A lysine flanked by arginines marked the binding site on bovine Fanconi anemia core complex-associated protein 24. Beside this basic stretch of helix lay a small hydrophobic patch, an aspartate and the end of the target chain.

Target sequence: MESNPPDSTGPMHVPFGHIVANEKWRGSQLAQGMQGKIKLVFEDGLTPVDFYLSSKSCILYITEAELVAGNGYRKRLVRVRNSNKLQGIVVVEKTQMSEQYFPAVQKFTVLDLGMVLLPVASQMEASCLIIQLVQEQTREPSKNPFLRKKRALVSEPALLRSVQQIPGVGKVKAPLLLQRFPSIQQLSNASLRELEAVVGPAAAQRIHAFFSQPR

Starting minibinder, 91 residues: PSVEERKEIARKLIKEAPEDVQEEFYDIVEDIKNPADADLLESILKELIRRAGKLSKEARERIVDIALIYVGGGEGLEKGREKHEEVIKRQ

Every judgment of binding below came from computation, as did every structure, and nothing was measured. Each mutant was made from the best design so far, the incumbent, and compared with it. All mutations were in the binder.

## Mutant 1

With R51K, D65N, G73S and R81Y, the binder was predicted to underperform the starting design, which remained the incumbent. Binder D65, on helix 4, had formed a salt bridge with target R74 and rested against F108, close to the like charge of D112. Binder G73 had only grazed target N82, and the other two positions had no steady partner. The mutant could not be placed reliably on the target, and no single mutation could be blamed.

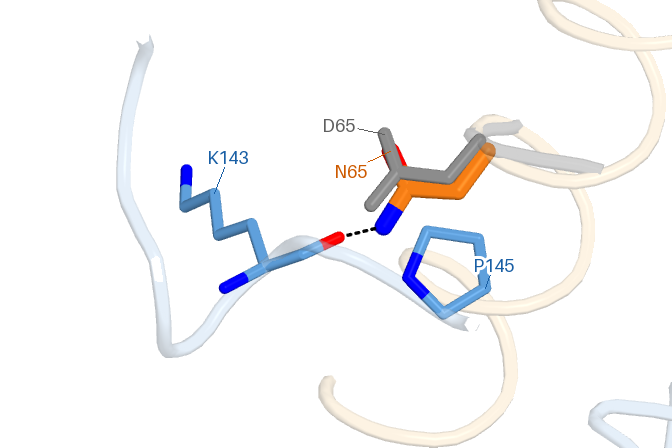
D65N with target K143 and P145, the old binder overlaid on the new pose; the old side chain is gray, the new one orange and target residues blue. Each close-up shows one of several predicted models, with close polar atoms joined by dashes; a bond that most other predictions lack is treated as absent in the text.

## Mutant 2

D31H rendered the modelled binder less sticky toward the target and was discarded. From helix 2, the aspartate had made salt bridges with target K75 and R79; with histidine, no dependable pose emerged. Histidine is mostly uncharged at neutral pH, so it was probably a poor partner for these basic side chains.

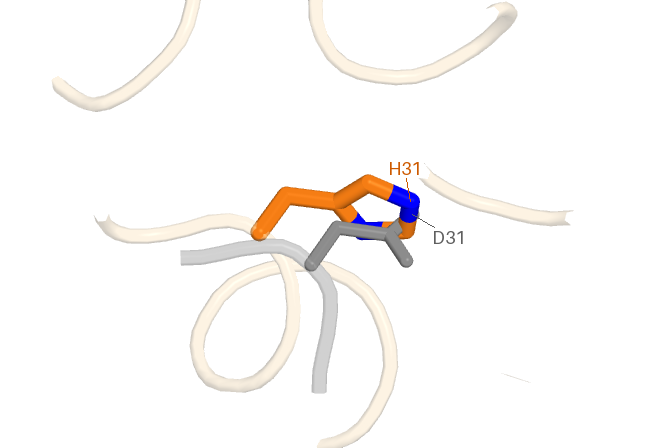
D31H, with the old binder overlaid on the new pose and no target residue near enough to draw.

## Mutant 3

In the mutant carrying E24D, D27E, L68I and G73E, predicted recognition of the target was poorer, and the incumbent stayed. Binder D27 had made a backbone hydrogen bond to target K75, while binder L68 had lain against target R74, K75 and V78. The other two positions were peripheral. Even conservative exchanges alter reach or branching and might have spoiled the fit around the lysine, but the new pose was uncertain and the effects could not be separated.

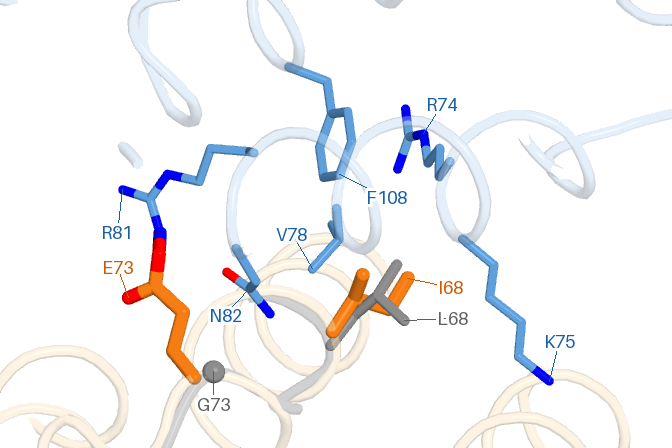
L68I and G73E with target R74, K75, V78, R81, N82 and F108.

## Mutant 4

Under D31Y, computed affinity moved downward, and the aspartate was retained. Tyrosine can form hydrogen bonds but cannot replace the salt bridges to target K75 and R79, and the mutant found no convincing pose. Together with the histidine result, this suggested that the position needed negative charge, a compact side chain or both.

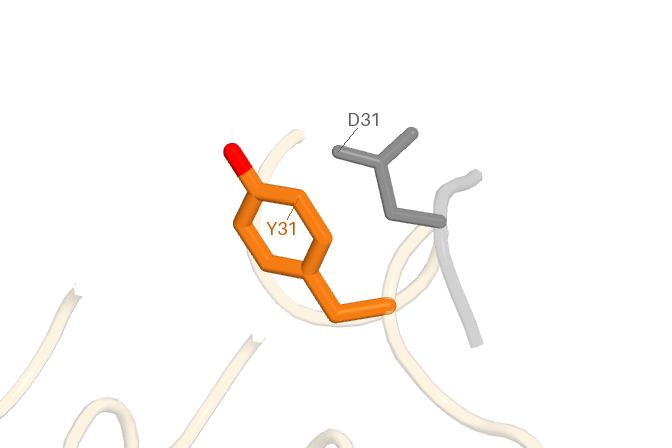
D31Y, with the old binder overlaid on the new pose and no target residue in range.

## Mutant 5

With E24S, the binder slightly outperformed the incumbent in the prediction and took its place. The helix 2 glutamate had only brushed target N71, and the serine made no lasting contact. The pose shifted, however, and binder D65 no longer sat close to target D112. Relief of that repulsion may have helped, although the serine's own contacts offered no explanation.

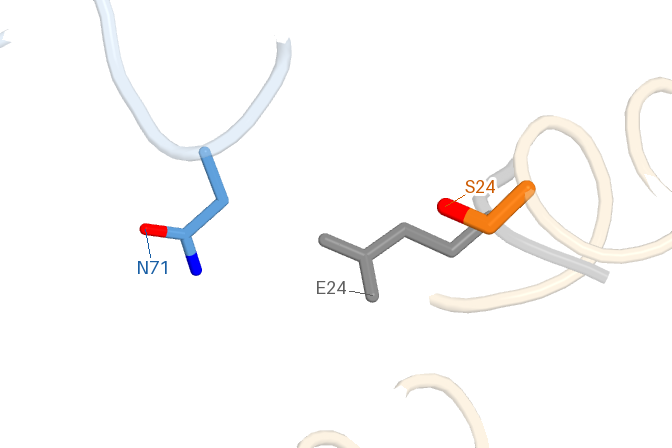
E24S with target N71.

## Mutant 6

G72R was predicted to make the binder less sticky and was not kept. The glycine, on binder helix 4, had lightly touched target N82, whereas the arginine mutant had no trustworthy placement. A positive side chain was plausibly unwelcome opposite a target helix already bearing K75, R79 and R81.

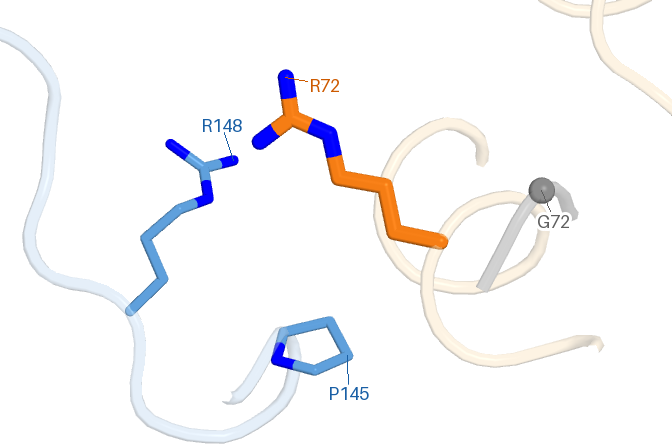
G72R with target P145 and R148, the old binder overlaid on the new pose.

## Mutant 7

In the R62Q mutant, modelled recognition was far poorer, so the incumbent stood. On helix 4, binder R62 had formed a salt bridge with target D112, and had also leaned on the target's terminal R215 and hydrogen-bonded to its backbone. Glutamine is shorter and neutral, and presumably could not sustain this arrangement; no reliable pose remained.

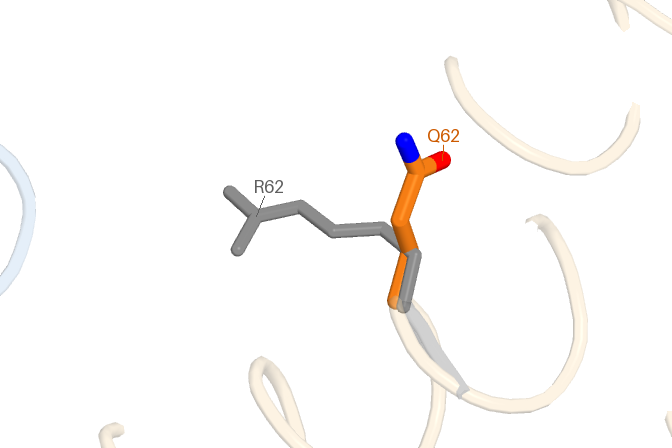
R62Q, with the old binder overlaid on the new pose and no target residue close enough to show.

## Mutant 8

Under L40F, G73P, E75G and R90K, expected affinity fell sharply, and all four were dropped. Binder R90, on helix 5, had hydrogen-bonded to the backbone of target R215. Binder G73 had skimmed target N82, while binder L40 and E75 had no steady contact. Proline could have distorted the end of helix 4, and lysine might have missed the hydrogen bond, but with the pose unresolved both ideas remained conjecture.

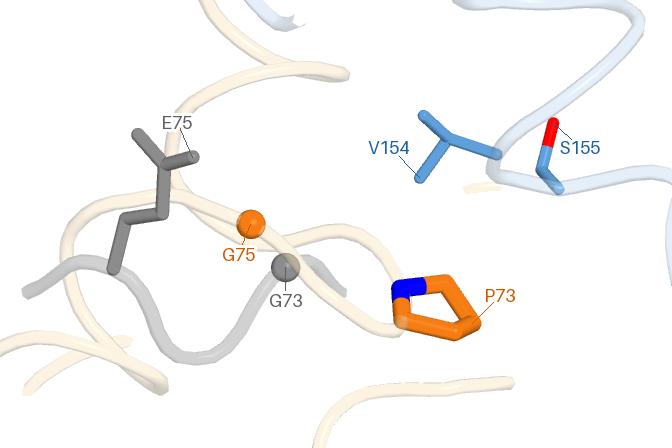
G73P and E75G with target V154 and S155, the old binder overlaid on the new pose.

## Mutant 9

With R62D, the binder was predicted to underperform the incumbent by a wide margin, and arginine stayed. A short acid replaced the long cation that had reached target D112 and R215, leaving no credible pose. Repulsion from D112 was possible, but neutral glutamine had also fared very badly, so the loss of arginine itself was the simpler explanation.

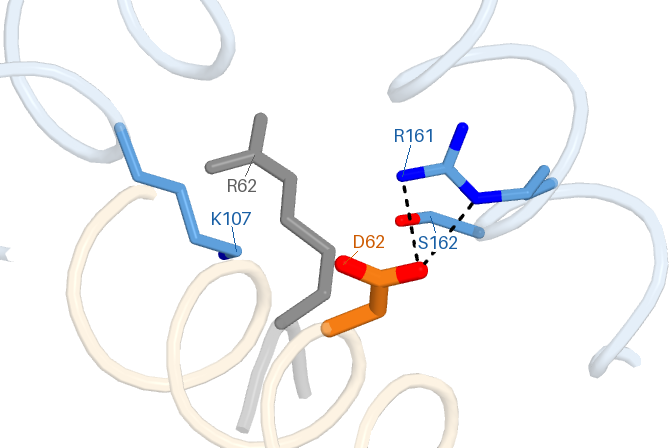
R62D with target K107, R161 and S162, the old binder overlaid on the new pose.

## Mutant 10

G72I rendered the binder stickier in the model, and this mutant became the incumbent. Where glycine had scarcely met target N82, isoleucine packed against V78 and made a backbone hydrogen bond to N82. Binder D27 and D31 both settled against target K75, with D27 adding a salt bridge to it. In exchange, binder L68 lost its packing with target R74 and V78, and binder I69 lost target L113.

Compared with arginine at the same position, isoleucine offered a nonpolar surface to the target's valine without adding positive charge. That difference, along with the closer hold on the lysine, probably accounted for the gain.

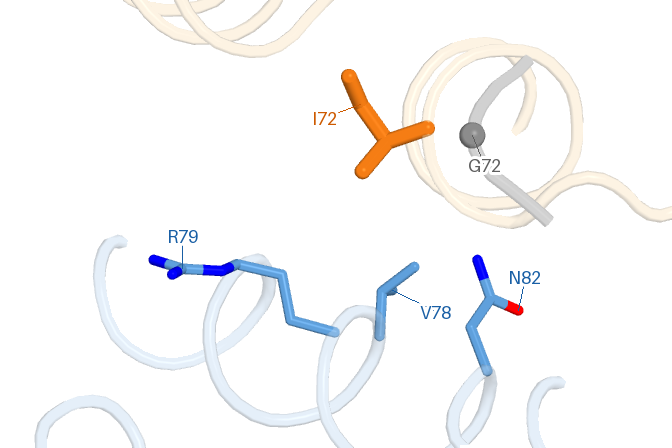
G72I with target V78, R79 and N82.

## Mutant 11

In the E75F mutant, computed recognition was much poorer, and the mutation was rejected. Binder E75, in the loop after helix 4, had by now acquired a salt bridge with target R81. The mutant could not be positioned with confidence. Because the exchange both removed a charge and put a bulky hydrophobic ring in a polar setting, it did not establish that the bridge mattered; the ring itself may have been the trouble.

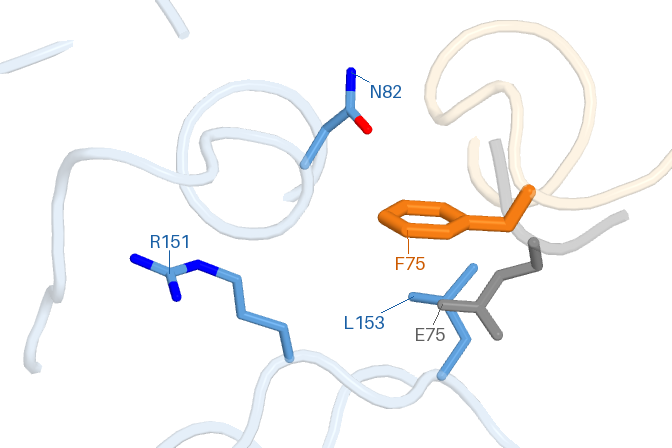
E75F with target N82, R151 and L153, the old binder overlaid on the new pose.

## Mutant 12

Under Q22R, D65N, V71I and H84F, predicted affinity moved upward, and all four entered the incumbent. Of these positions, only 65 steadily touched the target. Asparagine traded the salt bridge with target R74 for a hydrogen bond, stayed against F108 and removed a negative charge that again lay near D112.

Elsewhere, binder L68 regained target R74, and binder I69 regained target L113. Binder R62 came to rest on target P214 but gave up its salt bridge with D112, and binder I72 lost its hydrogen bond to target N82. D65N was a plausible source of the gain, yet it was never tested alone and had also been part of the unsuccessful first mutant.

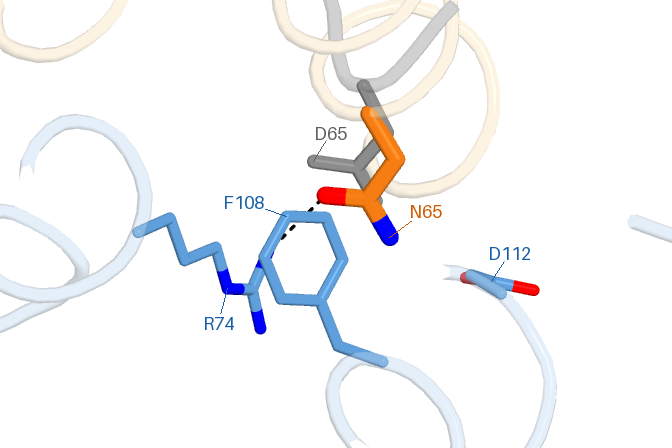
D65N with target R74, F108 and D112.

## Mutant 13

With D27Y, the modelled binder fell far short of the incumbent and was set aside. The aspartate had held target K75 through a salt bridge, packing and a backbone hydrogen bond. Tyrosine gave no well-defined pose, probably because a large neutral ring could match neither the charge nor the close fit of the small acid.

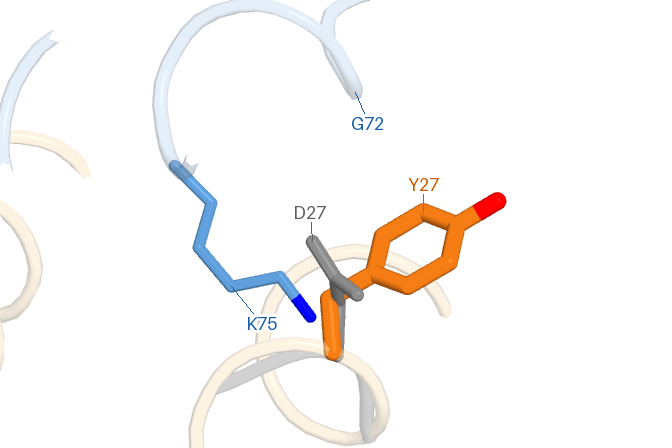
D27Y with target G72 and K75, the old binder overlaid on the new pose.

## Mutant 14

Together, R62A, I69Y, E75D and K83W left the binder far less sticky by prediction, and none was carried forward. Binder R62 had engaged target P214 and R215, binder I69 had covered target F108 and L113, and binder E75 had paired with target R81. Binder K83 had hardly reached target R215. The new placement was unreliable. Removing the arginine was a likely cause, given the earlier results there, but crowding by tyrosine or the other changes could also have contributed.

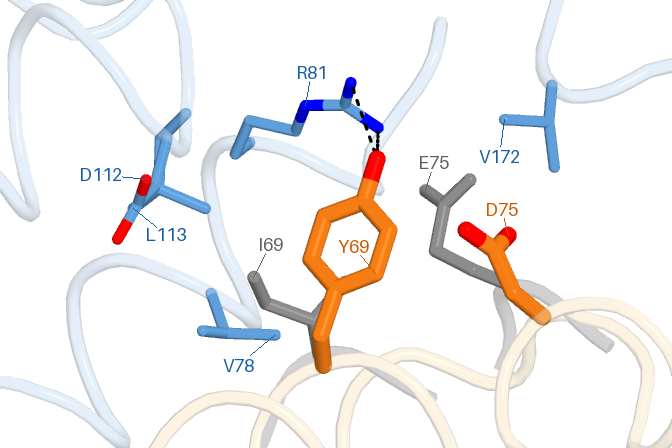
I69Y and E75D with target V78, R81, D112, L113 and V172, the old binder overlaid on the new pose.

## Mutant 15

In the E75G mutant, predicted recognition was essentially intact, and with no clear gain the incumbent was kept. Glycine gave up the salt bridge to target R81, and binder D27 lost its packing and salt bridge with target K75. Binder R62 left target P214 and recovered its bridge to D112, though near the like charge of K107. Binder K83 gained a hydrogen bond to the backbone of target R215.

The loop's salt bridge thus appeared dispensable, perhaps because other contacts compensated. This pointed to the aromatic ring as the likelier problem in E75F.

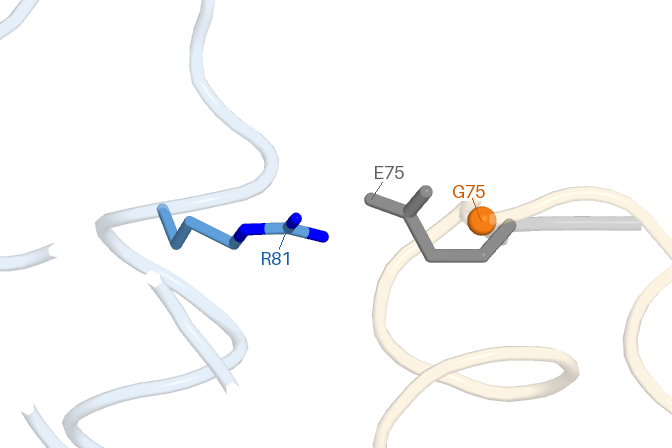
E75G with target R81.

## Mutant 16

Under E23F, D27E, D31Q and I72K, computed affinity dropped steeply, and the incumbent held. Binder D27 and D31 had both formed salt bridges with target K75. Binder I72 had sat loosely by target K75, V78, R79 and N82, and binder E23 had no stable partner. Removing acids and adding a lysine probably made this face less suited to the basic helix, although no secure pose was available to show it and no mutation was isolated.

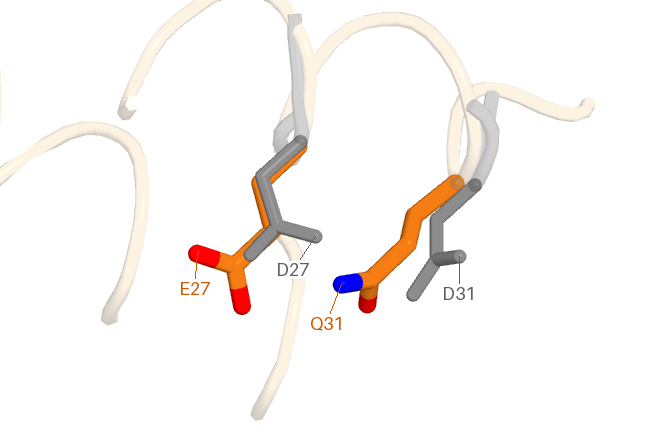
D31Q and D27E, with the old binder overlaid on the new pose and no target residue near enough to draw.

## What the predictions favored

The best design was mutant 12, which carried Q22R, E24S, D65N, V71I, G72I and H84F. It was predicted to bind far better than the starting design, with moderate confidence in the modelled interface.

Final sequence: PSVEERKEIARKLIKEAPEDVRESFYDIVEDIKNPADADLLESILKELIRRAGKLSKEARERIVNIALIYIIGGEGLEKGREKFEEVIKRQ

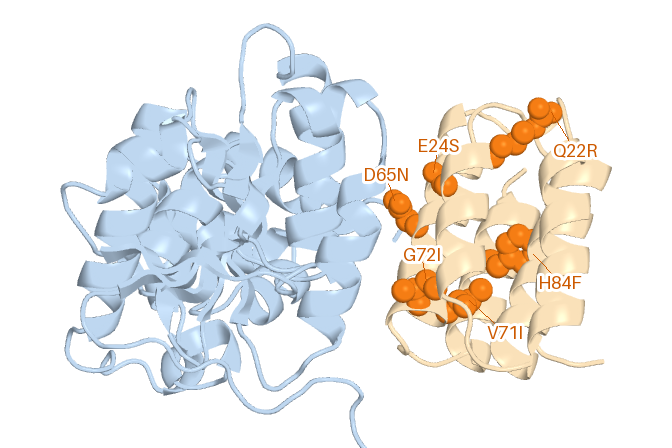
The final complex, with the target pale blue, the binder pale orange and side chains that differ from the start as orange spheres.

Binder helices 2 and 4 carried the interface. On helix 2, the predictions favored aspartates at 27 and 31, both directed at target K75. On helix 4, they favored arginine at 62, reaching target P214 and the backbone of R215; its salt bridge with target D112 was not always needed. Aliphatic side chains supplied packing, with binder L68 against target R74 and K75 and binder I69 against target F108 and L113, although neither was varied alone.

Target R74 was also met by a salt bridge from binder E61, which was never mutated, and a hydrogen bond from binder N65, whose neutral amide appeared to suit a position near both an arginine and an aspartate. At binder position 72, isoleucine was preferred to glycine or arginine. Serine at 24 gave a slight benefit, and loop position 75 accepted glutamate or glycine.

The predictions disfavored replacing binder R62, placing aromatic rings at binder positions 27, 31 or 75, and bringing positive charge to position 72, opposite the target's basic helix.